Client: The target is a reverse transcriptase from Gossypium australe.

Target sequence: MESIQRICGFANGIDVDATGSRGSHIDVVVEENDGAETWRFTGFYGEPVEQNRKVSWELLRALHNGNNLPWLVAGDFNEILFSFEKQGGRIREERQMDAFRKILDDCELADLGFSGQWCTWERGRLVSNNIRERLDRGVANTSWWELFPNFEVCHLQHSFSDHCPLVVNTNRNGDRSNNEQQ

Starting binder sequence: MKKRNFLFIQTFGDLPAIVFYKPNLTDEQLKKLKEWLESKTDVEKTPEGVEKYKKEIREFIEKLN

Co-folded model of the target and the binder:
């Protein structure tokens, strides 16, 4: 279990090399209010090669096993949930999208939605070769939603990367779940 | 004054992602931070460019009041 000091050390914009195996994820526990508000964040990078994607889903399942914390997973999953999340290029296979939906269900994670431009990834300057996809997202379990009922997930505009950045905002001192007195 | 926690995730494909978490921002500080992040256009997509960007983010966050 990582200490609160490690989280504060990363709070000011750091690159966390997530693993020795390829930096496929980071996994941290946030402890606030003397541990009364403890939750888990996983920064996730899905396998970019389609043939290896089930390795990503097996990793997510392993991370889920034994978790009893409010849990947010966010980052580049390298897959879409539904066909309307891609425009242009080759149509993604239904079985790949179904596998992604299934692993989220198995892990009890639901998509948080977003505000801003719908796509998080774009390439191609011409109408004939433009491709847009929603590859980056936040997903969370029910207890995370209950802890942060007024969350926002924003797709920030214009970036120097093919991916737009994600911002997840919460009300730290605002309206909290009803598991505390008013 | 309402306080917000801010989690930022920027990915670069093959390069390591930038992830940071800043608790206890006011709405004004959050607006300034979002505007600054959206204004960045000059990040080189190399390990060195990403490290420079992370340093710039850290410096900007330290100036927020």
């Amino acid at each position: 279990m990582e200490s609160i000091q490690r989280i504060c050390g990363f709070a000011n914009g750091i690159d966390v090399d997530a693993t020795g195996s390829r930096g496929s994820h980071i996994d941290v526990v946030v402890e606030e209010n003397d541990g009364a508000e403890t939750w888990r964040f996983t920064g996730f990078y899905g396998e970019p090669v389609e043939q290896n994607r089930k390795v990503s889903w097996e990793l997510l399942r392993a991370l889920h096993n034994g978790n009893n914390l409010p849990w947010l997973v966010a980052g580049d999953f390298n897959e879409i949930l539904f066909s309307f999340e891609k425009q242009g290029g080759r149509i993604r296979e239904e079985r790949q999208m179904d596998a992604f939906r299934k692993i989220l269900d198995d892990c009890e994670l639901a998509d948080l939605g977003f505000s801003g431009q719908w796509c998080t990834w774009e390439r191609g300057r011409l109408v004939s070769n433009n491709i847009r996809e929603r590859l980056d997202r936040g997903v969370a379990n029910t207890s995370w939603w209950e802890l942060f009922p007024n969350f926002e997930v924003c797709h920030l505009q214009h970036s120097f990367s093919d991916h737009c950045p994600l911002v997840v905002n919460t009300n730290r001192n605002g309206d909290r779940s009803n598991n505390e007195q008013q | 004054m309402k306080k917000r926690n801010f989690l930022f995730i920027q990915t670069f494909g093959d390069l390591p992602a930038i992830v940071f978490y800043k608790p206890n921002l006011t709405d004004e500080q959050l607006k300034k931070l979002k505007e600054w992040l959206e204004s960045k256009t000059d990040v080189e997509k190399t390990p060195e460019g990403v490290e420079k960007y992370k340093k710039e983010i850290r410096e900007f966050i330290e100036k927020l009041n």

The structures and binding effects discussed here all come from computation, not measurement.

What does the first step, F12->S + K45->H on the binder, do?

Consultant: It ranks far lower. F12 lies against the target's F160 and S161, whereas serine only grazes S161. H45 loses lysine's faint contacts, and the binder shifts. Losing the aromatic ring plausibly hurts, though neither replacement is tested alone.

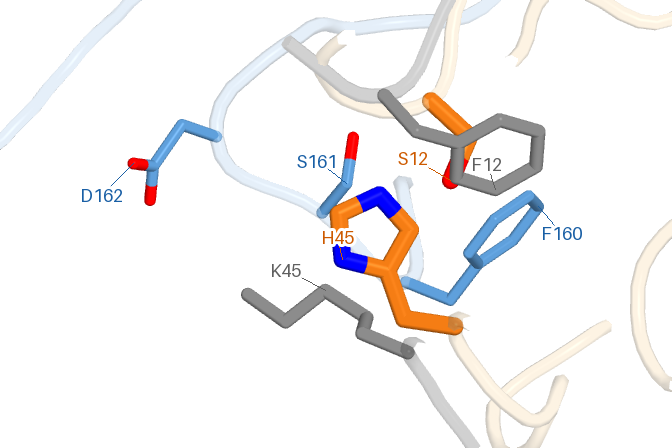
F12->S + K45->H near target F160, S161 and D162, with old side chains gray, new ones orange and target residues blue. Dashes in these pictures mark polar contacts in a single prediction; a bond that most other predictions lack is treated as absent in the text.

Client: And F6->R + K34->F?

Consultant: Predicted binding is greatly reduced. In the first strand, R6 keeps phenylalanine's contact with target V167 and adds a hydrogen bond to N169, while helical F34 settles against target L156 and V167. However, binder F8 and F12 lose packing, so the local gains may come at the wider fit's expense.

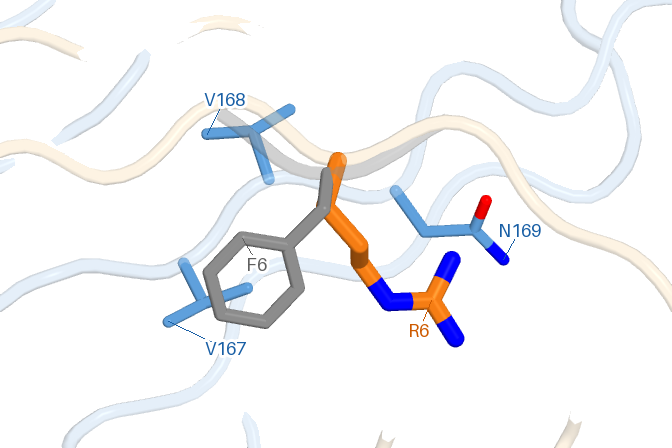
F6->R beside target V167, V168 and N169.

Client: What about E38->V + E51->K, in the helices?

Consultant: The pair is predicted to bind worse. K51 removes a like-charge clash with target D15 but finds no stable partner. V38 trades glutamate's contacts with target L156 and the Q157 backbone for a backbone hydrogen bond to S159, and the binder moves. That trade may outweigh the electrostatic relief.

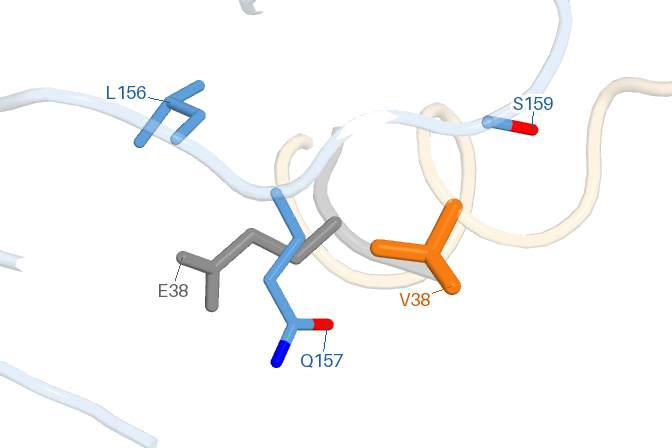
E38->V with target L156, Q157 and S159.

Client: How does K34->Y + V43->W fare?

Consultant: It ranks lower. Tyrosine reaches target L156 and V167, which lysine only brushes, and tryptophan meets target F160 as valine does. Meanwhile binder L37 and E38 come away from L156, and Q10 from F160, suggesting that the added bulk displaces existing packing.

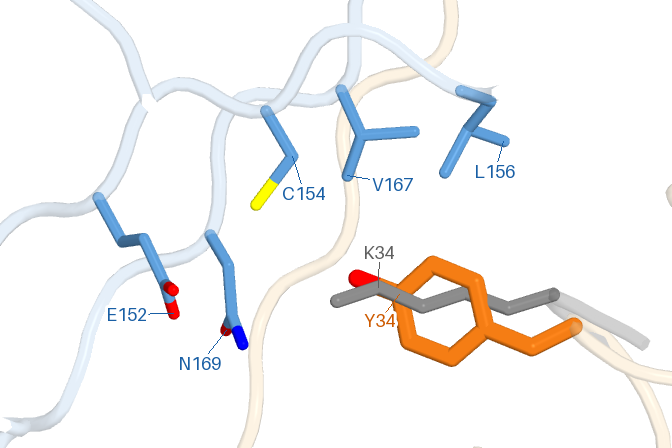
K34->Y near target C154, L156 and V167.

Client: What happens with K2->T?

Consultant: Predicted binding is essentially unchanged, so the parent stays. This terminal lysine has no lasting target contact, and threonine only skims target N171 and R176. The binder's second strand gains backbone hydrogen bonds to target I14 and V16, without evident benefit.

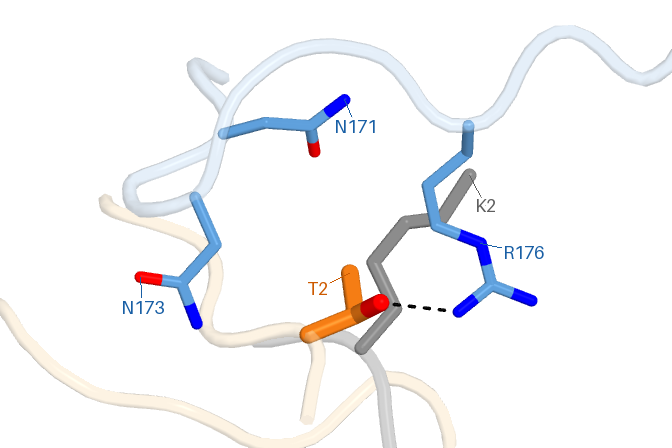
K2->T near target N171, N173 and R176.

Client: And N24->G + K34->I?

Consultant: It ranks about level with the parent and is not kept. Glycine gives up the hydrogen bond from N24 to target R172, and isoleucine only grazes target L156. Neither original side chain appears essential.

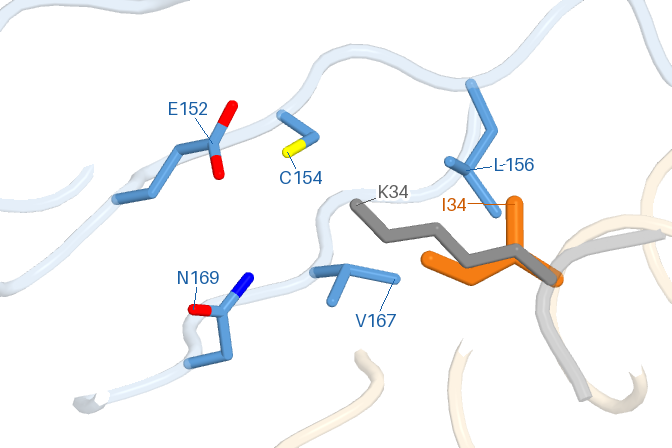
K34->I near target C154, L156 and V167.

Client: What does V19->T do in the second strand?

Consultant: It is expected to reduce affinity sharply. Threonine still touches target F41, but its backbone pairs with target V16 instead of I14, and the binder repositions. The two side chains are similar in shape, so a hydroxyl probably suits this hydrophobic patch poorly.

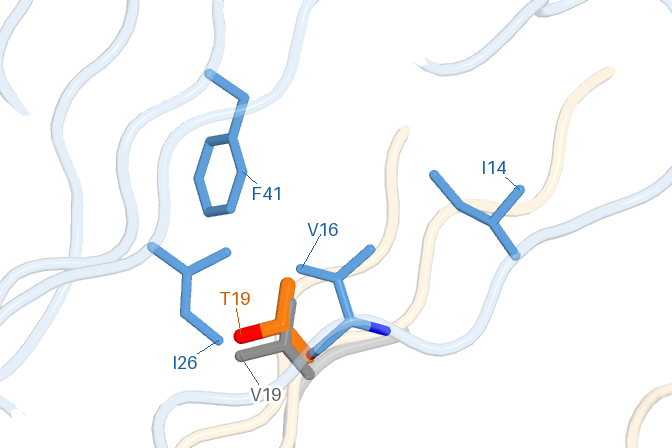
V19->T among target I14, V16 and F41.

Client: What about Q10->H?

Consultant: Predicted affinity holds steady, and the parent remains. Like glutamine, histidine rests against target F160 and P165 and hydrogen-bonds to the H163 backbone. Both are medium-sized polar donors, which likely makes them interchangeable here.

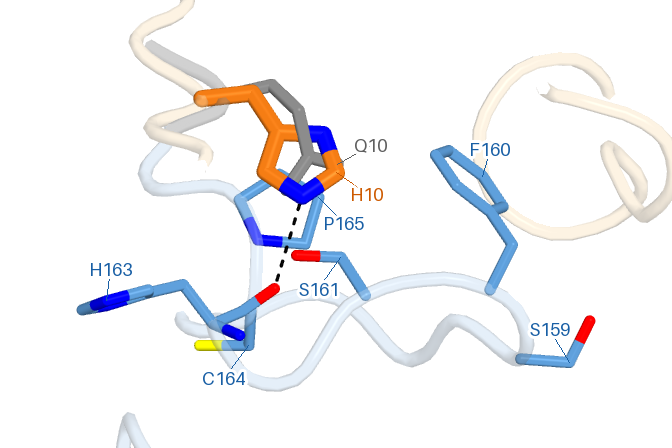
Q10->H with target F160, H163 and P165.

Client: And D14->M, in the loop between the strands?

Consultant: Predicted affinity decreases. Either side chain only brushes target Y45, so local contacts do not explain the result. The binder shifts, and its L7, F8 and Q10 lose packing.

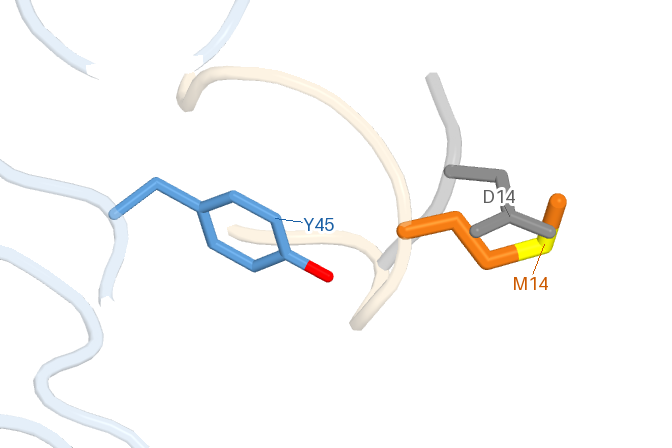
D14->M beside target Y45.

Client: How does N24->P compare?

Consultant: It ranks much lower. The hydrogen bond to target R172 disappears and the binding geometry changes. Glycine also loses that bond, in a pair that ranks level, so proline's rigid backbone and missing amide hydrogen are likelier causes.

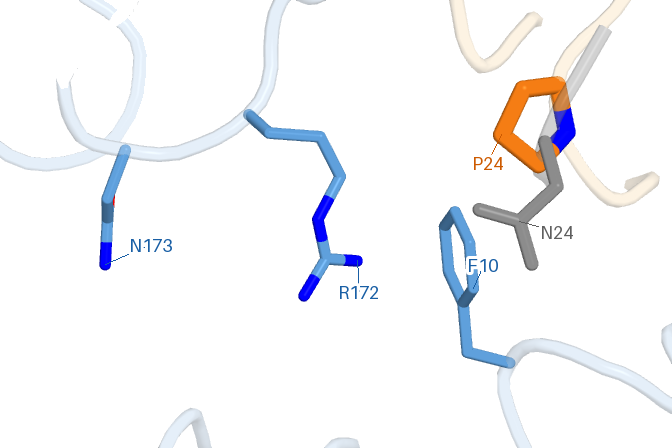
N24->P near target F10, R172 and N173.

Client: What about Q10->R?

Consultant: Predicted binding is severely reduced. Arginine abandons glutamine's place by target F160 and P165, meeting G75 and pairing with the L166 backbone instead. Neighboring binder T11 loses its hydrogen bonds to target D136, S161 and H163. The long, charged side chain seems to push the strand out of register.

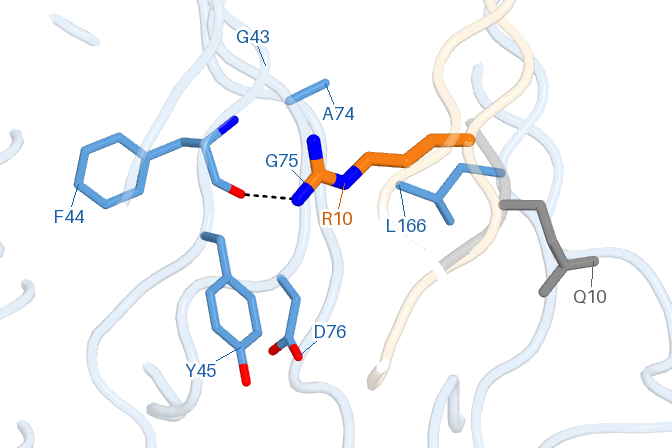
Q10->R with target G75, D76 and L166.

Client: And K3->N?

Consultant: This is predicted to bind better and becomes the parent. Asparagine keeps lysine's backbone hydrogen bond with target R172. The second strand gains backbone bonds to target I14 and V16, but these also appear with K2->T, so the contacts leave the gain unexplained. Removing a positive charge near R172 might help.

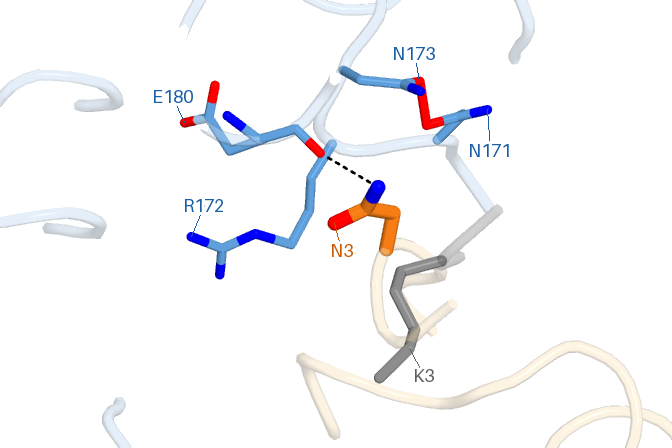
K3->N beside target N171, R172 and N173.

Client: What does I18->R do to that parent?

Consultant: Predicted affinity decreases steeply. Isoleucine has no persistent target contact, and arginine only skims target D15 and V16. The binder moves, losing backbone bonds to target I14, V16 and R172. I18 may support the binder's own fold, which a charge could disturb.

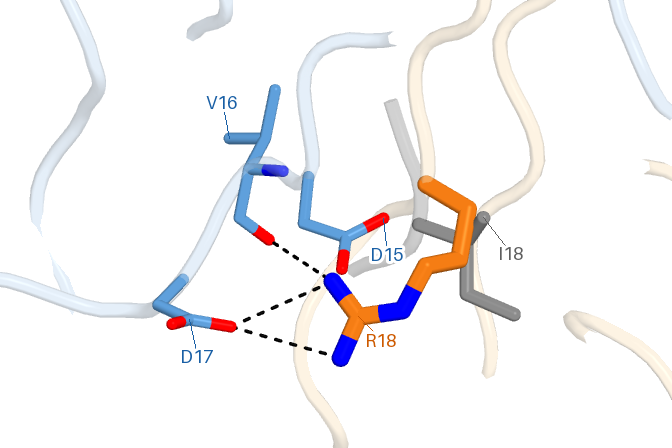
I18->R near target D15, V16 and D17.

Client: And R4->N + F6->I?

Consultant: Predicted binding is improved, and both replacements carry forward. N4 retains arginine's hydrogen bond to target N169 and also nestles against it. I6 extends phenylalanine's packing from target V167 to N169. Binder N5 gains backbone bonds to target N169 and T170, although N3 loses its bond to R172. Compact side chains may let the strands sit closer, but the credit cannot be divided.

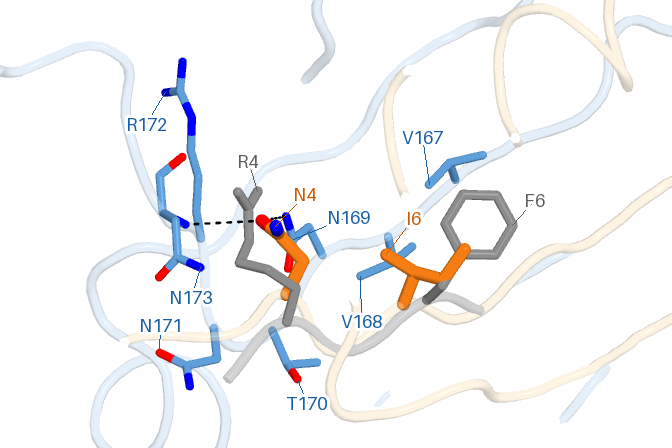
R4->N + F6->I along target V167 to N173.

Client: What about N4->R + Q10->F?

Consultant: The combination ranks far below the parent. R4 adds a hydrogen bond to target N171, while binder N5 loses its bond to N169. The new phenylalanine spreads across target H158, F160, S161, C164 and P165, but cannot donate glutamine's hydrogen bond to the H163 backbone. That loss may matter, though the restored arginine could contribute.

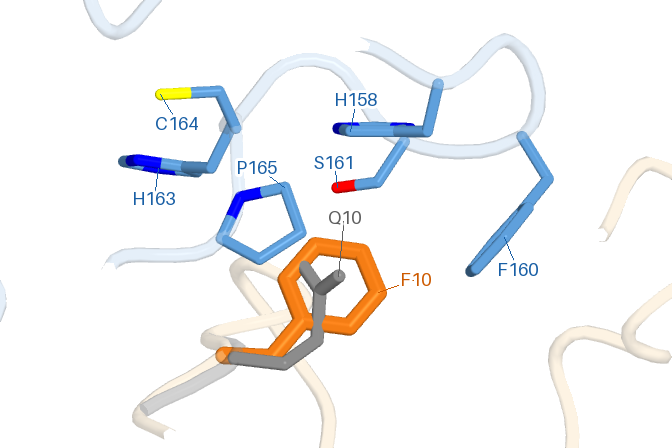
Q10->F among target H158, F160, H163 and P165.

Client: How does N5->D + D14->S fare?

Consultant: Predicted binding is about the same, so neither is adopted. D5 keeps the backbone pairing with target T170 and adds a salt bridge to R172, while S14 grazes target Y45 as aspartate does. The bridge may only repay the cost of desolvating its charges.

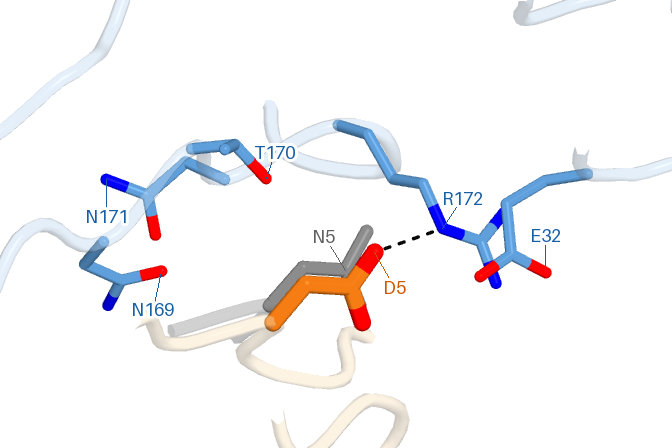
N5->D with target N169, T170 and R172.

Client: And T11->V?

Consultant: It ranks much the same, leaving the parent in place. Valine loses threonine's hydrogen bonds to target D136 and H163, but packs against D76 and H163 and keeps the backbone bond to S161. Shape appears to matter more here than the hydroxyl.

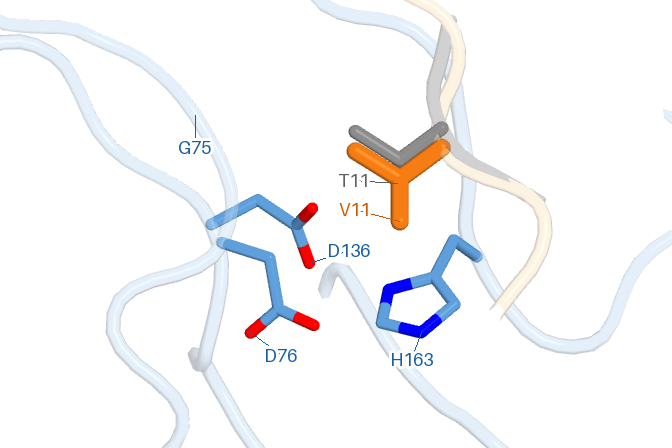
T11->V beside target D76, D136 and H163.

Client: Which design is best overall?

Consultant: The one carrying K3->N + R4->N + F6->I, which ranks higher than the start and has a confidently predicted interface.

Final binder sequence: MKNNNILFIQTFGDLPAIVFYKPNLTDEQLKKLKEWLESKTDVEKTPEGVEKYKKEIREFIEKLN

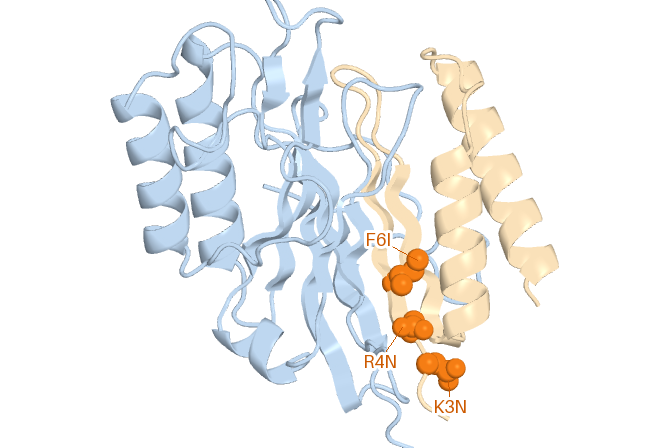
The final complex, with the target pale blue, the binder pale orange and side chains that differ from the start as orange spheres.

Client: What does this target want from a binder?

Consultant: The predictions favor a strand whose backbone pairs with target L166, V168 and T170, through binder I9, L7 and N5. They favor asparagine at binder position 3, and compact N4 with branched I6 beside target V167 and N169. Hydrophobic L7, I9 and V19 cover target F41, while Y21 hydrogen-bonds to target E32.

Around target F160, they favor a medium-sized hydrogen-bond donor, glutamine or histidine, at binder position 10, a small branched side chain at 11, and probably an aromatic ring at 12. In the helices, binder L37 and E38 rest on target L156, K54 and R58 offer positive charge to target D15, and I57 and I61 pack against target F10.

The predictions argue against arginine at binder positions 10 or 18, methionine at 14, threonine at 19 and proline at 24. Aromatics at 10 or 34 and tryptophan at 43 are also suspect, though they appear only in pairs. Throughout, preserving the strand's register and the existing packing seems to count for more than adding a local contact.